An exposed patch of aromatic side chains bordered by charged ones sets a binder two chemical tasks: covering the rings with a surface that fits, and finding partners for polar groups that lose their water along the way. The target here, a DUF1642 domain-containing protein, presents such a patch, mostly on helices. All structures and binding changes described are the predictions of a computational model, not observations.

Target sequence: MNKQELIEQMKGLKNLFGNKVEYIEIDTAIELASKLDEPQKPAVPQFVADWYEKHKNDFEFAVFNYLYLFDRQDESDFKRWFRDSRTEPFQILVNMHQFGYTVEKEKRYLVKMKGLRENTSYLNYDSIDAEWYFADAENGPAVGTHCTRKELESAGFGWIFSCEGIEVEEVE

Starting binder, a 69-residue minibinder: SKSPMFRRGMKLLLDDGYSLDEIKIFLYIMLKFMGEDSEEDVEKVAKVSSIEELKKLFEEFVEKYEKSQ

The predicted pose of the binder on its target:
């Protein structure tokens, strides 16, 4: 619940009771405050967590030093992430420091070729024999039908993400 | 003095088009670094509603930092 939603719920309580009482029970106030959407623990990529863990004991200095030396920083997933102002990196980093964080699970994909029988349409990877093949998705995530983008790209399947003949479904 | 770090950071953020809200968080981090995160100064950051106000407040904080050195 954001601040505006909290305000509307409190107005609803006031409307219910009219002008008889201009105060609220402590327990009700605690319940409403606990429903306020505090900045949740951010879910961050592993490379953001790695940077934060390396620098958390001198956090403010590390942020200023990173900006001060920004042009000299190695090209990295963190630099790319930080440079993208649309990700709001300062908000995320401050929230990680203040509230803790979780690490994003790497997205996994179920890959299906259109136009085949259902039981032969899903891309599978056999990690024992190091083989890719089309088969049923029946075996579930433990049998290699749920692959990360990096796994698919490393195997030469990067083209599936922009191919009309392929259905790519994000799973997990 | 850490004033060059503050100024380079502010210049980069303004030049690269970071949002007002992101640059306000940079000012908040700056106050924390300086040990000058009084309720009054934090509220000044929260009330900033334009880039012009932000630049003025930034110079105020830099001056405060330099006097404390």
């Amino acid at each position: 619940m954001n601040k505006q939603e909290l305000i509307e719920q409190m107005k609803g309580l006031k409307n219910l009771f009219g002008n008889k009482v201009e105060y609220i029970e402590i327990d009700t106030a605690i319940e409403l405050a606990s429903k306020l959407d505090e900045p949740q623990k951010p879910a961050v990529p592993q490379f953001v967590a790695d940077w934060y863990e390396k620098h958390k004991n001198d956090f403010e200095f590390a942020v200023f030093n990173y900006l001060y030396l920004f042009d000299r920083q190695d090209e990295s997933d963190f630099k790319r992430w930080f440079r993208d102002s649309r990700t709001e990196p300062f908000q995320i980093l401050v929230n990680m420091h203040q509230f803790g964080y979780t690490v994003e699970k790497e997205k996994r994909y179920l890959v299906k070729m259109k136009g085949l029988r259902e039981n032969t349409s899903y891309l599978n990877y056999d990690s024992i024999d190091a083989e890719w093949y089309f088969a049923d998705a029946e075996n579930g995530p433990a049998v290699g039908t749920h692959c990360t983008r990096k796994e698919l790209e490393s195997a030469g399947f990067g083209w599936i993400f922009s191919c009309e003949g392929i259905e790519v479904e994000e799973v997990e | 003095s850490k004033s060059p770090m503050f100024r380079r950071g502010m210049k980069l953020l303004l030049d690269d088009g970071y949002s007002l809200d992101e640059i306000k968080i940079f000012l908040y981090i700056m106050l924390k670094f300086m040990g000058e995160d009084s309720e009054e100064d934090v509220e000044k950051v929260a009330k900033v509603s334009s880039i012009e106000e932000l630049k003025k407040l930034f110079e105020e904080f830099v001056e405060k930092y330099e006097k404390s050195q």

The binder meets the site with its first two helices and the loop between them. Each variant is built on the best design so far, called the working design, and compared with it.

Owing to F6P, the modelled complex neither strengthens nor weakens appreciably. Phe6, in the binder's first helix, lies against the target's Phe64, whereas proline meets Tyr68 and Leu69 in a shifted pose. The binder's Met5 loses several aromatic neighbors while its Met10 and Leu13 reach the target's Leu67, so gains may offset losses. The working design is unchanged.

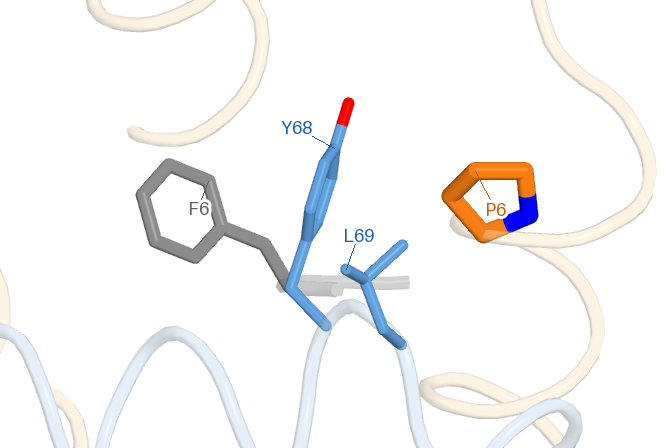
F6P beside target Tyr68 and Leu69, with the old binder overlaid on the new pose, the old side chain gray, the new one orange and target residues blue. The close-ups each come from a single predicted structure, whose polar contacts are dashed; the text follows the consensus of the predictions, so the two can differ.

The P4A variant is predicted to bind about as strongly as the working design. Proline and alanine alike only graze the target's Tyr68, suggesting that this first-helix position contributes little. The mutation is not kept.

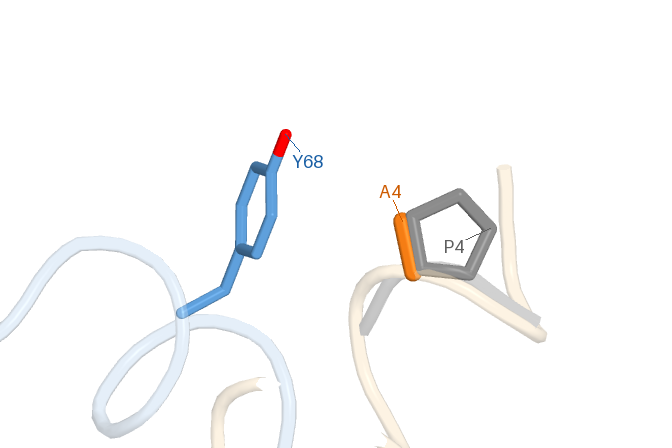
P4A near target Tyr68.

The predicted affinity conferred by Y18F exceeds that of the working design. Tyr18, in the binder's loop, hydrogen-bonds to the backbone of the target's Phe82 and rests on Ser85, Pro89 and Phe90. Phenylalanine gives up the hydrogen bond and Ser85 but keeps the other two, and the binder's Asp16 gains a salt bridge to the target's Arg83. Perhaps the hydroxyl's bond does not repay the cost of removing it from water. Y18F is carried forward.

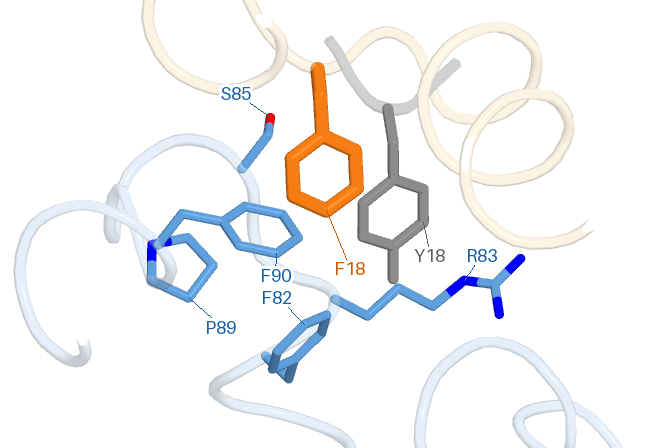
Y18F with target Phe82, Arg83, Ser85, Pro89 and Phe90.

After E22Q, the computed affinity is much lower. Glu22, in the binder's second helix, sits against the target's Glu88 and Phe90 and hydrogen-bonds to the backbone of Phe90 and Gln91. Glutamine bonds to the Ser85 backbone instead, and both the Asp16 salt bridge and the contact of binder Ile25 with target Val94 disappear. Backbone NH groups near the start of a helix suit a carboxylate, which may outweigh repulsion from Glu88. Glutamate stays.

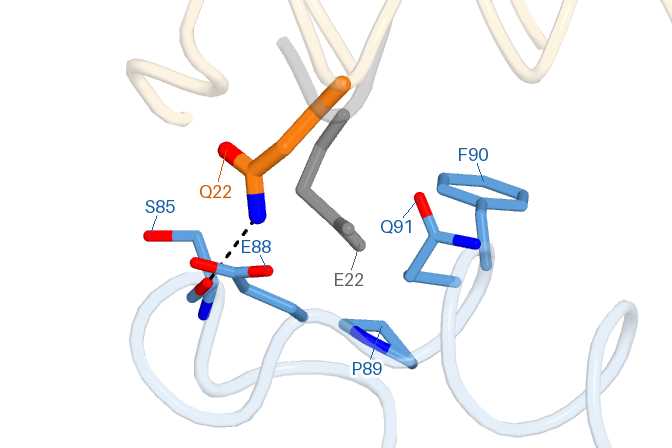
E22Q with target Ser85, Glu88, Phe90 and Gln91.

The predicted interaction between the target and the I29L variant is essentially unaffected. In the second helix, isoleucine touches the target's Glu60, Phe64 and Val94, while leucine touches Phe90 and Val94. One hydrophobic fit seems to replace a comparable one, and the working design retains isoleucine.

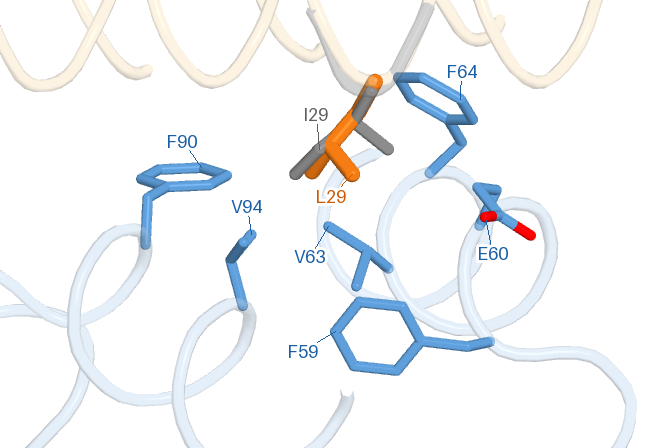
I29L among target Glu60, Phe64, Phe90 and Val94.

Owing to F6L, L13M and F26Y together, the modelled complex weakens greatly. Each new residue keeps its predecessor's target partners: Phe64 for Leu6, Phe90 for Met13, and Phe64, Leu67 and Phe90 for Tyr26. The binder's Lys2 loses the target's Phe61, and its Glu22 comes close to the like charge of Glu88. These small changes hardly explain the drop, although a hydroxyl at position 26 may be costly in such oily surroundings. None is kept.

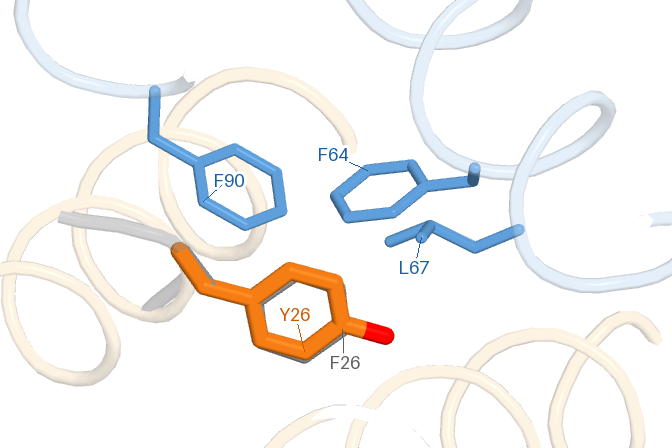
F26Y against target Phe64, Leu67 and Phe90.

With I25R, M30E and F33R, the binder is expected to bind far less strongly than the working design, and no reliable pose emerges. All three original residues lie in the second helix, with Ile25 on the target's Phe90, Gln91 and Val94, Met30 on Phe64, and Phe33 on Glu60, Phe61 and Phe64. Burying charges on this largely nonpolar face is a plausible cause, and the set is dropped.

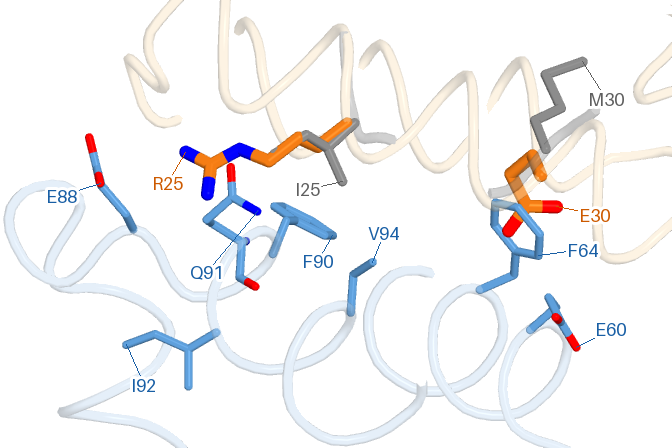
I25R and M30E overlaid on the earlier pose, near target Phe64, Phe90, Gln91 and Val94.

The predicted affinity conferred by G9P, M30D and K32D trails far behind that of the working design, with the binder's placement uncertain. Gly9 only skims the target's Leu67, but proline could distort the first helix. Asp30 would put a charge by the target's Phe64, and Asp32 would face Glu60 with an acid in place of lysine. Any of these could be responsible, and all are discarded.

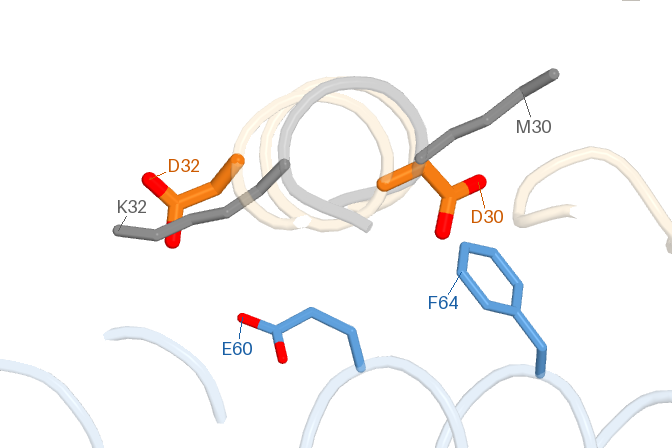
K32D and M30D overlaid on the earlier pose, near target Glu60 and Phe64.

After E22M, the computed affinity is much lower, and the model finds no dependable pose. Methionine's side chain cannot reproduce glutamate's hydrogen bonds to the target's Phe90 and Gln91 backbone. Together with the glutamine result, this suggests that the carboxylate itself matters, so Glu22 remains.

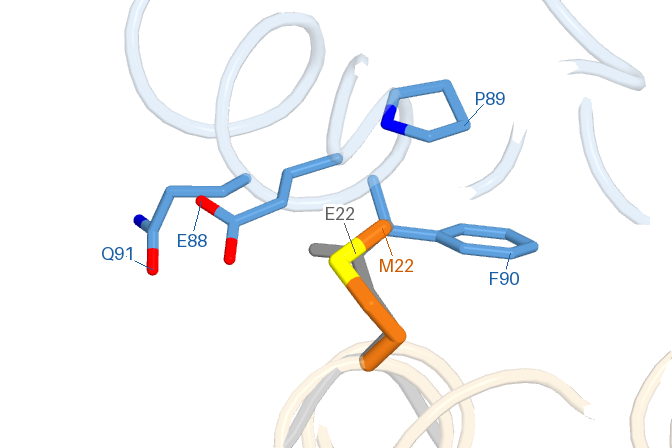
E22M overlaid on the earlier pose, beside target Glu88, Pro89, Phe90 and Gln91.

The predicted interaction between the target and the variant with F6A, D16E and I29L benefits. Ala6 now only brushes the target's Phe64, and Glu16, in the first helix, only brushes Arg83, without the salt bridge. Leu29 holds Phe64 and Val94 but leaves Glu60, and the binder's Lys2 leaves the target's Phe61. These lost contacts do not explain the gain, and since I29L alone made little difference earlier, no single mutation can be credited. All three enter the working design.

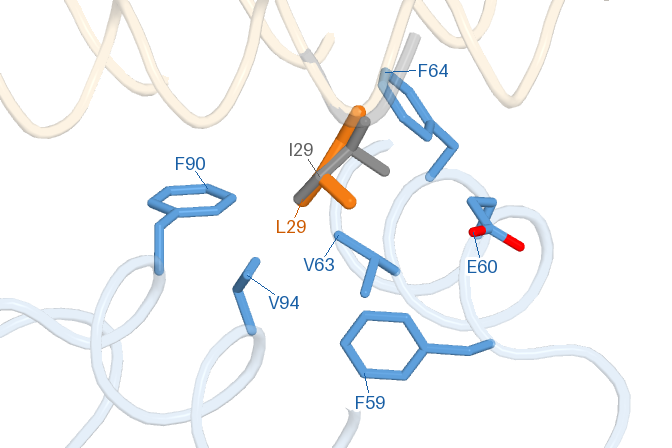
I29L among target Glu60, Phe64 and Val94.

Owing to A6D, F18Y and F26L, the modelled complex weakens sharply and has no well-defined pose. Asp6 would bring a charge near the target's Phe64, and Tyr18 restores a hydroxyl where the ring now lies on Phe82, Pro89 and Phe90. Leu26 may be too small to span the target's Phe64, Leu67 and Phe90. Their separate effects are unknown, and none is adopted.

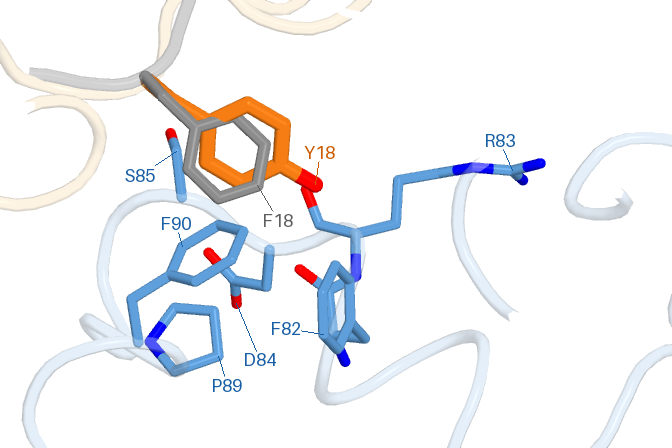
F18Y overlaid on the earlier pose, near target Phe82, Pro89 and Phe90.

The K32V variant is predicted to bind about as strongly as the working design. The pose shifts, but valine rests against the target's Glu60 as lysine does, so a positive charge appears dispensable at this second-helix position. Lysine is retained.

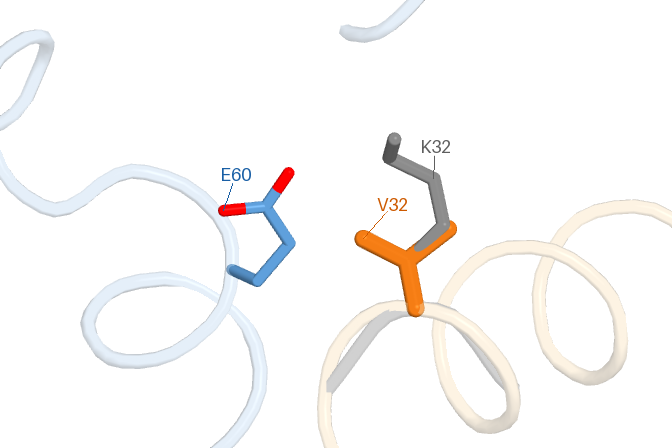
K32V beside target Glu60, with the old binder overlaid on the new pose.

The computed affinity conferred by A6P falls far short of the working design's. Proline trades a glancing contact with the target's Phe64 for one with Tyr68. The binder's Met5, Phe18 and Leu29 lose the target's Phe61, Phe82 and Phe64, respectively, while its Leu13 gains Leu67 and its Glu16 gains Arg83 and a backbone hydrogen bond with Ser85. Proline here was tolerated in the starting design, so its cost seems to depend on the surrounding sequence and the packing it rearranges. Ala6 stays.

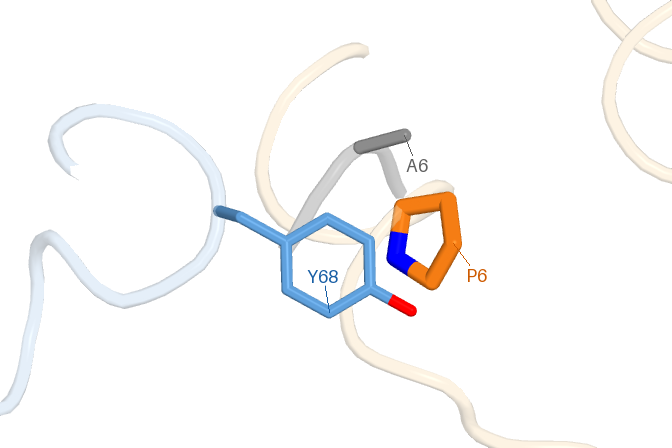
A6P near target Tyr68, with the old binder overlaid on the new pose.

After R8M, E22R and F33W, the predicted affinity is much lower, and the pose cannot be trusted. Arg8, in the first helix, lies on the target's Tyr68 and forms a salt bridge with Asp71 that methionine cannot make. Arg22 offers hydrogen-bond donors where the target's backbone seems to need an acceptor, and Trp33 may crowd the target's Phe61 and Phe64. The set is not kept.

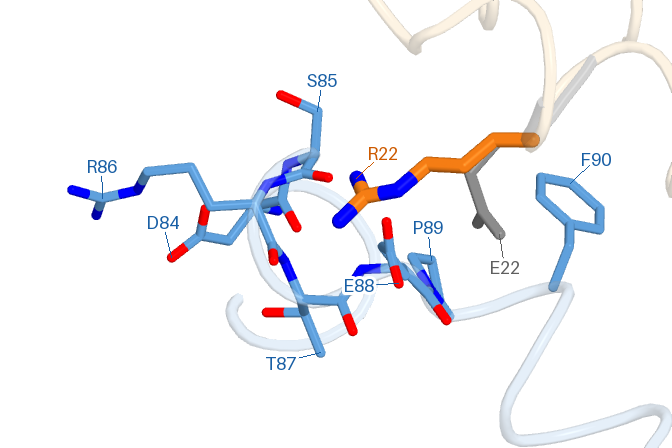
E22R overlaid on the earlier pose, near target Ser85, Glu88, Pro89 and Phe90.

The modelled interaction between the target and the variant with R8W, L12A and E22I suffers heavily, again without a credible pose. Trp8 cannot pair its side chain ionically with the target's Asp71, and Ala12 would cover less of Leu67 and Phe70 than leucine does. Losing Glu22 might suffice by itself, so little can be concluded about the other two. The working design stands.

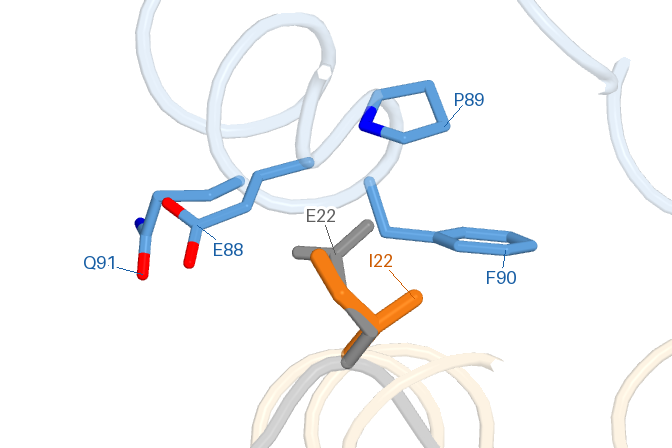
E22I overlaid on the earlier pose, beside target Glu88, Pro89, Phe90 and Gln91.

Owing to L12I, F26L and L29V, the predicted complex weakens greatly, and its geometry is uncertain. All three remain hydrophobic, but Ile12 changes the shape facing the target's Leu67 and Phe70, while Leu26 and Val29 remove bulk around Phe64. Size and shape probably matter as well as oiliness, and these mutations are set aside.

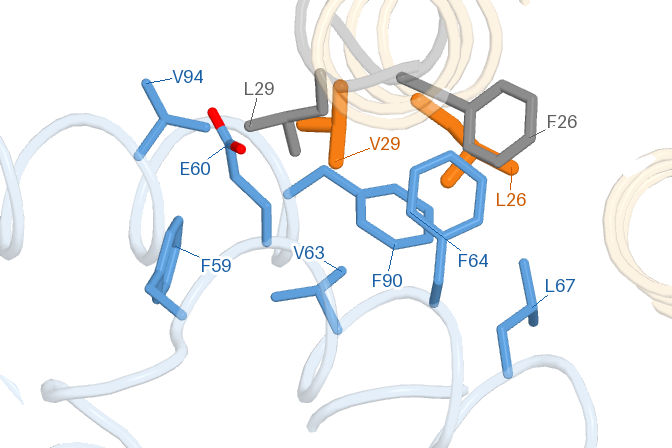
L29V and F26L with target Phe64, Leu67, Phe90 and Val94.

The best design overall carries F6A, D16E, Y18F and I29L. It is predicted to bind far better than the starting binder, with a confidently modelled interface.

Final sequence: SKSPMARRGMKLLLDEGFSLDEIKIFLYLMLKFMGEDSEEDVEKVAKVSSIEELKKLFEEFVEKYEKSQ

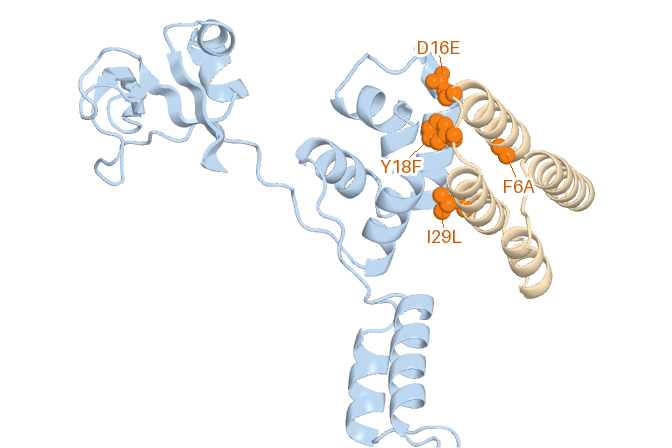
The final complex, with the target pale blue, the binder pale orange and side chains that differ from the start as orange spheres.

The predictions favor a broad hydrophobic face on the binder. Phe26, Leu29, Met30 and Phe33 surround the target's Phe64, with Met5 covering it and the neighboring Phe61 and Tyr68. The binder's Leu13, Phe18, Ile25 and Phe26 gather on the target's Phe90, and its Leu12 covers Leu67 and Phe70. Phenylalanine is preferred to tyrosine at position 18, and position 6 needs no large side chain.

The clearest polar preference is for glutamate at binder position 22, bonded to the target's Phe90 and Gln91 backbone. The binder's Arg8 also pairs with the target's Asp71, though its value is never isolated, while positions 4 and 32 allow some freedom. The predictions argue against replacing Glu22 or adding proline at position 6 of the final design and, less firmly because those mutations come in groups, against charging or shrinking the hydrophobic face or changing Phe26.